# Mutating an antibody Fv against an archaeal thioredoxin family protein

The target was a thioredoxin family protein from Archaea, possibly a single domain of it. Its binding site combined several loops with one helix and parts of the neighbouring strands.

Target sequence: MTKPKVTVFTMPQCPKCPAAKELVKQVGESLDIDIEEVDIKEDMVKGLQFGVASTPSVAVNEKLISRGEVPDREELIAQIKRAIG

Starting Fv: VH: DVQLQESGPSLVKPSQTLSLTCSVTGDSILVAALSWIRKFPGNRLEYMGYVDKDGDTFYNPSLKSRISITRDTSKNQYYLDLNSVTTEDTATYYCANGFSLYWGQGTLVTVSA VL: DIVLTQSPATLSVTPGNSVSLSCRASQSVYEALHWYQQKSHESPRLLIKFADTLLSGIPSRFSGSGSGTDFTLSINSVETEDFGMYFCQQIQDQPYTFGGGTKLEIK

Numbering ran sequentially along each chain. In the starting model, the heavy chain lay along target M44 to A53 and reached target R67, while the light chain covered target M11 to P15 and K41. Each trial was built on and compared with the template, the best design at that point. All structures and effects here were computed, and none was measured.

## Trial 1

Light-chain Y30->F + A32->M was predicted to be deleterious. In CDR-L1, removing the tyrosine hydroxyl kept the contact with target P15 but lost Q13. The methionine retained target M11 and added S54. Heavy-chain contacts also shifted, with A33 leaving target G51 and Y50 moving from target A53 to R67, suggesting a disturbed overall fit.

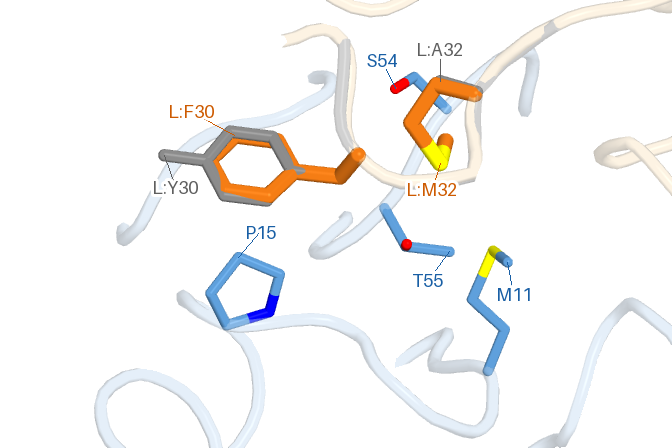
Light-chain Y30->F + A32->M near target M11, P15 and S54, with old side chains gray, new ones orange and target residues blue. Only one of the repeated predictions is pictured each time, with dashes for its possible hydrogen bonds; the text counts only contacts that most of the models share.

## Trial 2

Heavy-chain D52->S + D54->N was predicted to be strongly deleterious. Both CDR-H2 aspartates had formed salt bridges with target R67, and the mutant could not be placed reliably on the target. Serine and asparagine can hydrogen-bond but carry no charge, so the arginine probably needed an acidic partner here.

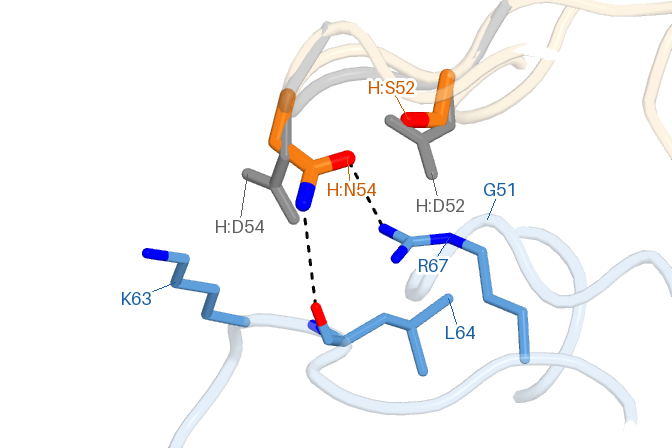
Heavy-chain D52->S + D54->N with target K63, L64 and R67.

## Trial 3

For heavy-chain Y50->K + L101->A, the predicted effect was strongly deleterious. Y50 in CDR-H2 had rested on target A53, and L101 in CDR-H3 on target M44. No dependable binding mode emerged. Removing both packing groups, or bringing a positive charge near target R67, could have been responsible.

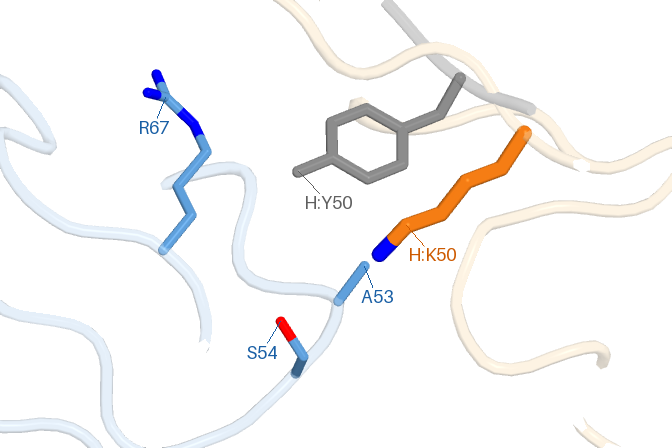
Heavy-chain Y50->K with target A53, S54 and R67.

## Trial 4

Heavy-chain D56->V + G98->A was predicted to be beneficial and became the template. The CDR-H2 valine gave up a salt bridge but still lay against target R67. With heavy-chain D52 and D54 in place, a third acid was apparently unnecessary. The CDR-H3 alanine, like the glycine, only grazed target L48 and V52, and heavy-chain F99 lost target L48. The contacts did not clearly explain the gain.

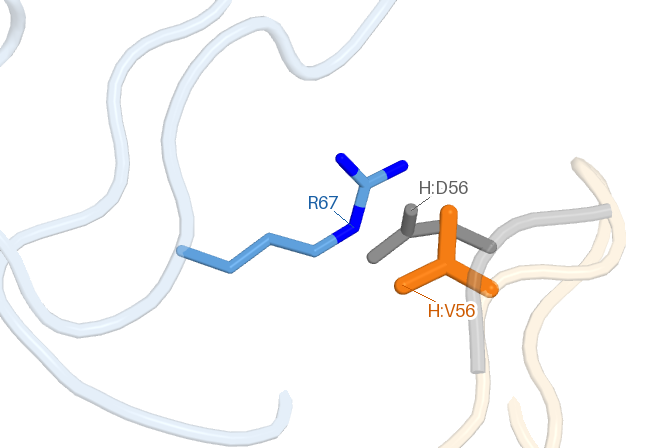
Heavy-chain D56->V beside target R67.

## Trial 5

The prediction for heavy-chain L30->S + F99->Y was deleterious. In CDR-H3, the tyrosine kept target I40 and V52, added M44, G47 and L48, and hydrogen-bonded to the V52 backbone, but left A53. The CDR-H1 serine lost the leucine's faint contacts with target V45 and Q49. Burying a hydroxyl or removing the leucine may have outweighed the new contacts.

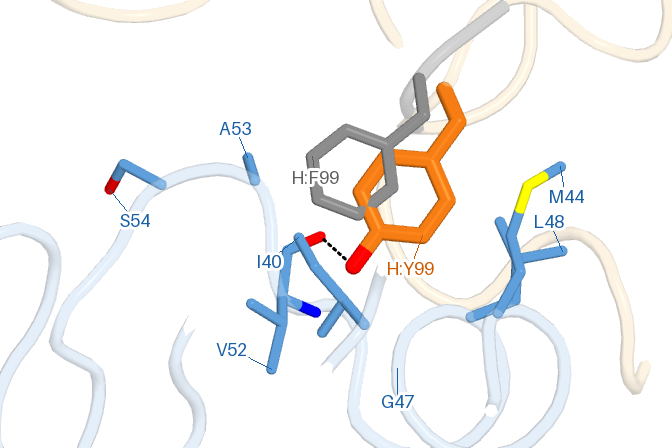
Heavy-chain F99->Y among target I40, M44, L48, V52 and A53.

## Trial 6

Heavy-chain Y50->D + D52->G was predicted to be strongly deleterious. The new aspartate paired with target R67 in place of the tyrosine's packing on target A53, while the glycine hardly reached the arginine. Heavy-chain D54 and V56 both lost their hold on it too. The placement of the acids therefore seemed to matter, beyond their total charge.

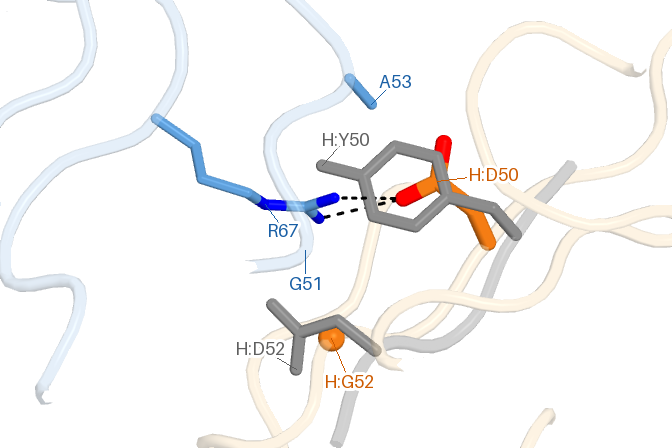
Heavy-chain Y50->D + D52->G with target G51, A53 and R67.

## Trial 7

Heavy-chain I29->Y + A33->L, both in CDR-H1, was predicted to be beneficial and was carried forward. The tyrosine lay on target Q49, as the isoleucine had. The leucine kept target G51 and reached A53, plausibly filling space over these small residues. Heavy-chain F99 gained target G47 and L48, although light-chain Y96 lost its hydrogen bond to the target A53 backbone.

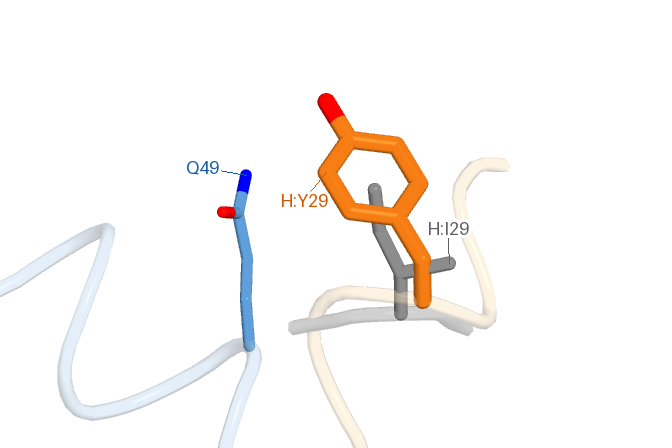
Heavy-chain I29->Y beside target Q49.

## Trial 8

Heavy-chain A98->Y + light-chain F50->M gave a strongly deleterious prediction. Where alanine had made only marginal contact, the tyrosine covered target G47, L48, V52 and A53 and hydrogen-bonded to the V52 backbone. Heavy-chain F99 lost target G47, V52 and A53, suggesting that the rings competed for one space. In CDR-L2, the methionine kept target M11 and K41 but missed I40.

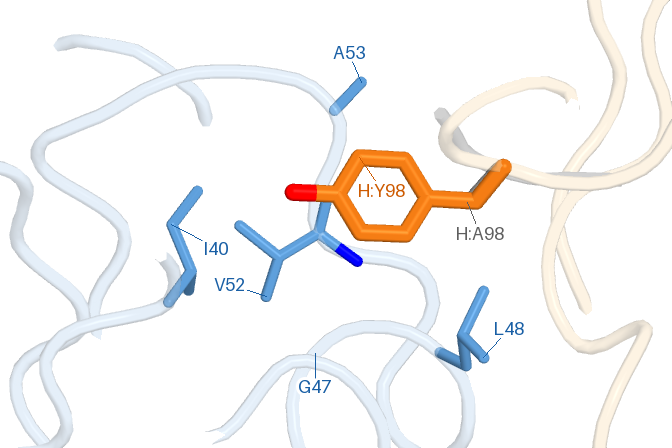
Heavy-chain A98->Y with target G47, L48, V52 and A53.

## Trial 9

Heavy-chain A32->G + light-chain Q94->L was predicted to be beneficial, making it the new template. The CDR-H1 glycine traded packing on target Q49 for a backbone-to-backbone hydrogen bond with target L48, perhaps because it allowed a closer approach. The CDR-L3 leucine brushed target A53, where glutamine had made no steady contact. Heavy-chain A98 took over target L48 from F99, and light-chain Y96 regained its hydrogen bond.

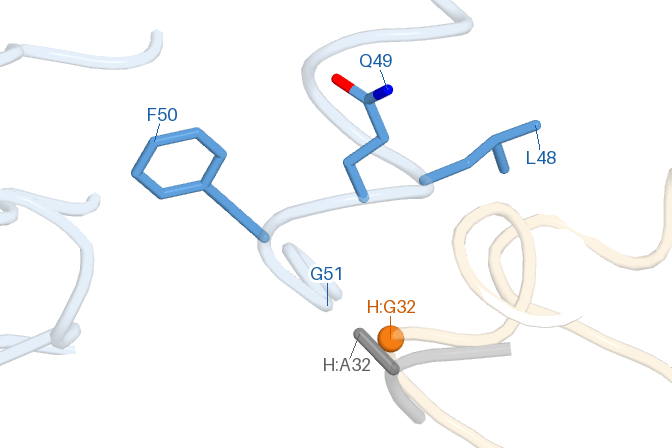
Heavy-chain A32->G beside target L48, Q49 and G51.

## Trial 10

Shortening both leucines with heavy-chain L30->S + L33->V was predicted to be strongly deleterious. The valine still met target G51, and the serine still grazed target L48 but no longer V45. However, heavy-chain G32 and A98 both lost their interactions with target L48. The leucines may have helped hold CDR-H1 against the helix.

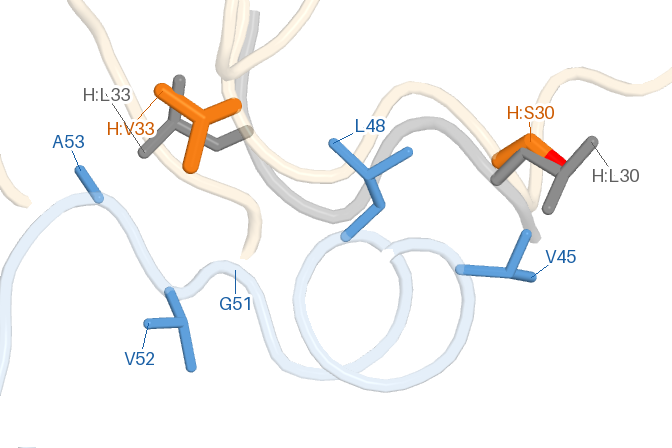
Heavy-chain L30->S + L33->V with target V45, L48 and G51.

## Trial 11

A strongly deleterious effect was predicted for heavy-chain G32->W + light-chain I91->V. The tryptophan lay against target L48 and Q49, but the backbone hydrogen bond disappeared, as did the packing of heavy-chain A98. The bulky ring probably held the loop away. In CDR-L3, the valine kept a faint contact with target A53 and lost one with M11.

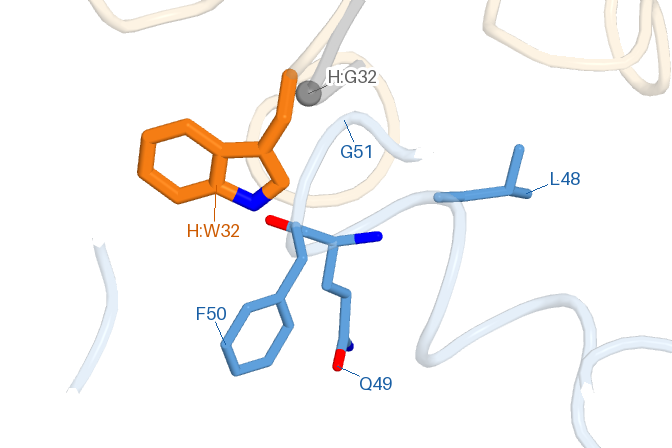
Heavy-chain G32->W beside target L48, Q49 and F50.

## Trial 12

Heavy-chain L30->I + V56->T was predicted to be deleterious. The isoleucine met target L48 more firmly than leucine had, and the threonine added a hydrogen bond to the existing packing on target R67. Heavy-chain A98 lost target L48, but the contacts otherwise offered little explanation.

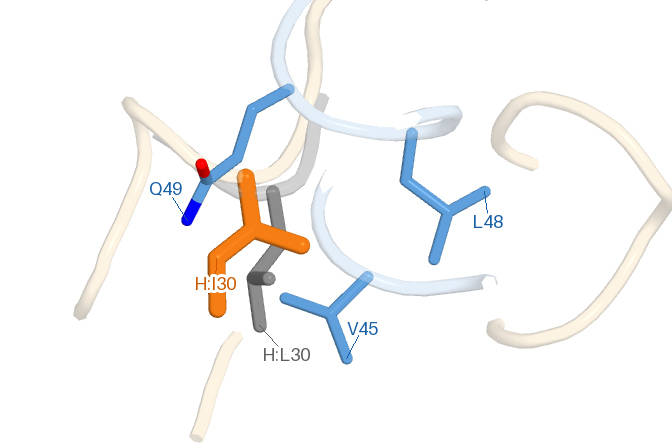
Heavy-chain L30->I with target V45, L48 and Q49.

## Trial 13

With heavy-chain L101->V + light-chain F50->D, the predicted outcome was deleterious. The valine kept target M44 and added L48. The aspartate touched target K41 without forming a salt bridge and gave up the ring's contacts with target M11 and I40, while light-chain E31 left target P12. Uncovering this nonpolar patch was the likelier cost.

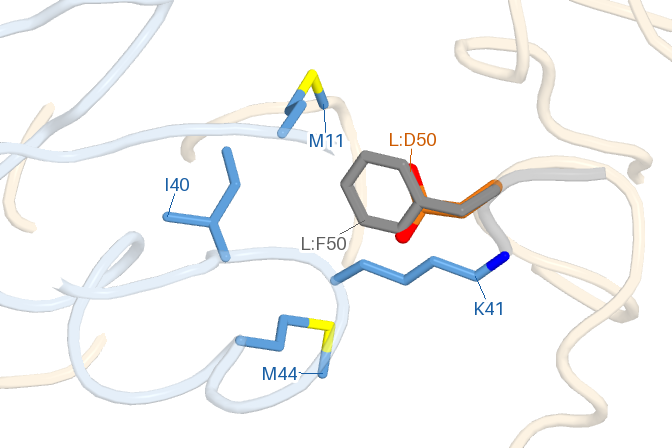
Light-chain F50->D with target M11, I40 and K41.

## Trial 14

Heavy-chain G32->H + Y50->L was predicted to be deleterious. The histidine lay on target Q49 and hydrogen-bonded to its backbone, replacing the bond to target L48, which heavy-chain A98 also left. The leucine scarcely reached target A53, where the tyrosine had packed. Either added bulk at the first position or the missing ring at the second could have contributed.

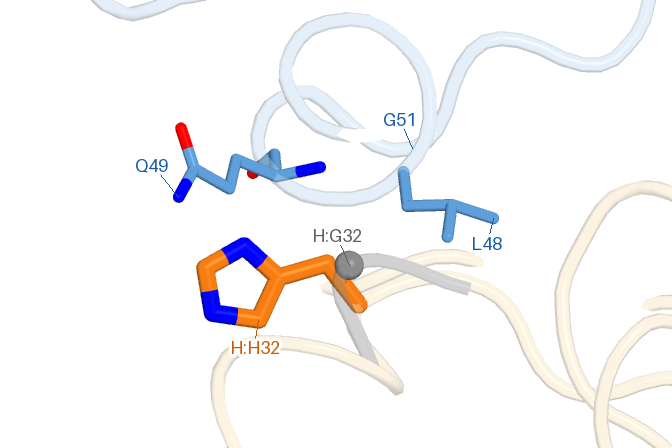
Heavy-chain G32->H beside target L48, Q49 and G51.

## Trial 15

Enlarging CDR-H3 with heavy-chain N97->W + A98->V was predicted to be deleterious. The tryptophan turned a marginal contact with target L48 into packing, while the valine did the reverse. Farther away, heavy-chain Y29 lost target Q49 and heavy-chain D54 lost its salt bridge to target R67. The extra bulk may have shifted the interface.

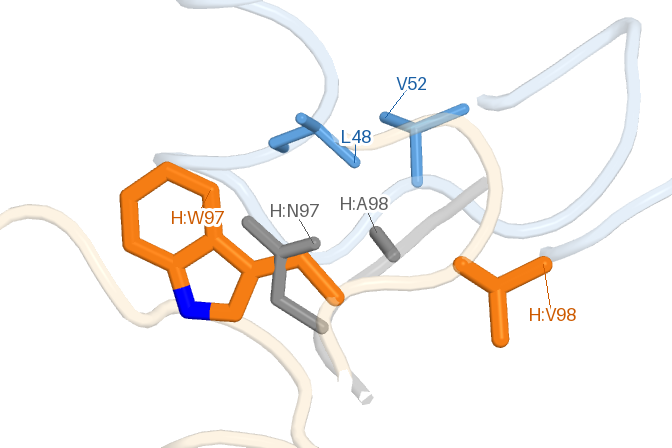
Heavy-chain N97->W + A98->V with target L48 and V52.

## Trial 16

Heavy-chain G32->S + L101->I was predicted to be neutral, and the template was kept. The serine exchanged the bond to target L48 for packing and a backbone hydrogen bond at target Q49. The isoleucine retained target M44 and added L48, perhaps offsetting the loss of that contact by heavy-chain A98. Histidine had made the same contacts as serine, so small size may have mattered more than the bonding partner.

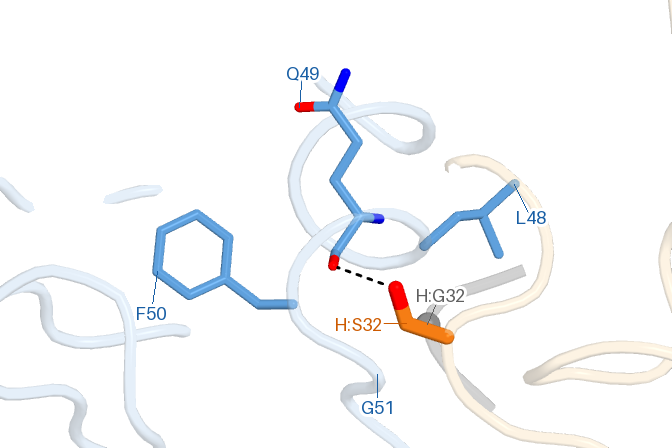
Heavy-chain G32->S beside target L48, Q49 and G51.

## Final design and what the predictions favored

The best design came from trial 9. It carried heavy-chain I29->Y + A32->G + A33->L + D56->V + G98->A and light-chain Q94->L. It was predicted to be far better than the start, with a confidently modelled interface.

Final Fv: VH: DVQLQESGPSLVKPSQTLSLTCSVTGDSYLVGLLSWIRKFPGNRLEYMGYVDKDGVTFYNPSLKSRISITRDTSKNQYYLDLNSVTTEDTATYYCANAFSLYWGQGTLVTVSA VL: DIVLTQSPATLSVTPGNSVSLSCRASQSVYEALHWYQQKSHESPRLLIKFADTLLSGIPSRFSGSGSGTDFTLSINSVETEDFGMYFCQQIQDLPYTFGGGTKLEIK

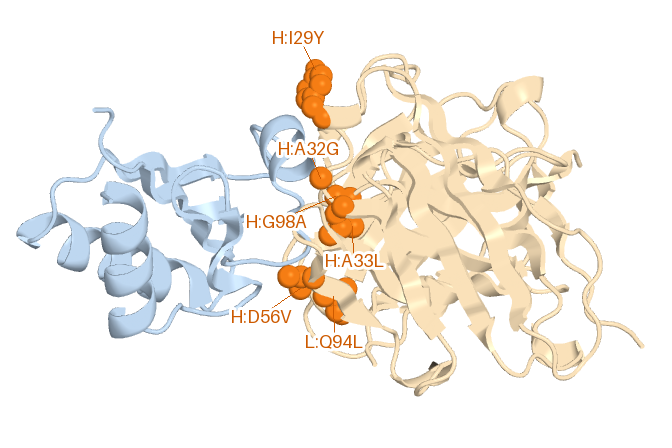
The whole final complex, with the target pale blue, the binder pale orange and side chains that differ from the start as orange spheres.

Because mutations came in pairs, preferences at single positions remained inferences. At target R67, the predictions favored aspartates at heavy-chain 52 and 54, with valine alongside at 56. Along target L48 to G51, they favored glycine or serine at heavy-chain 32 and alanine at 98, supported by tyrosine at 29 and leucines at 30 and 33.

The nonpolar surface of target M11, I40, M44, V52 and A53 suited aromatic rings at heavy-chain 50 and 99 and light-chain 50, with leucine or isoleucine at heavy-chain 101. The best design also kept light-chain Y30 on target Q13 and P15, light-chain E31 and D52 paired with target K41, and light-chain Y96 bonded to the target A53 backbone.

The predictions argued against neutralizing or relocating the heavy-chain acid pair, crowding heavy-chain 32, 97 or 98, shortening the CDR-H1 leucines, and replacing the packing rings. Extra contacts or hydrogen bonds were not enough in themselves, especially when they displaced existing ones.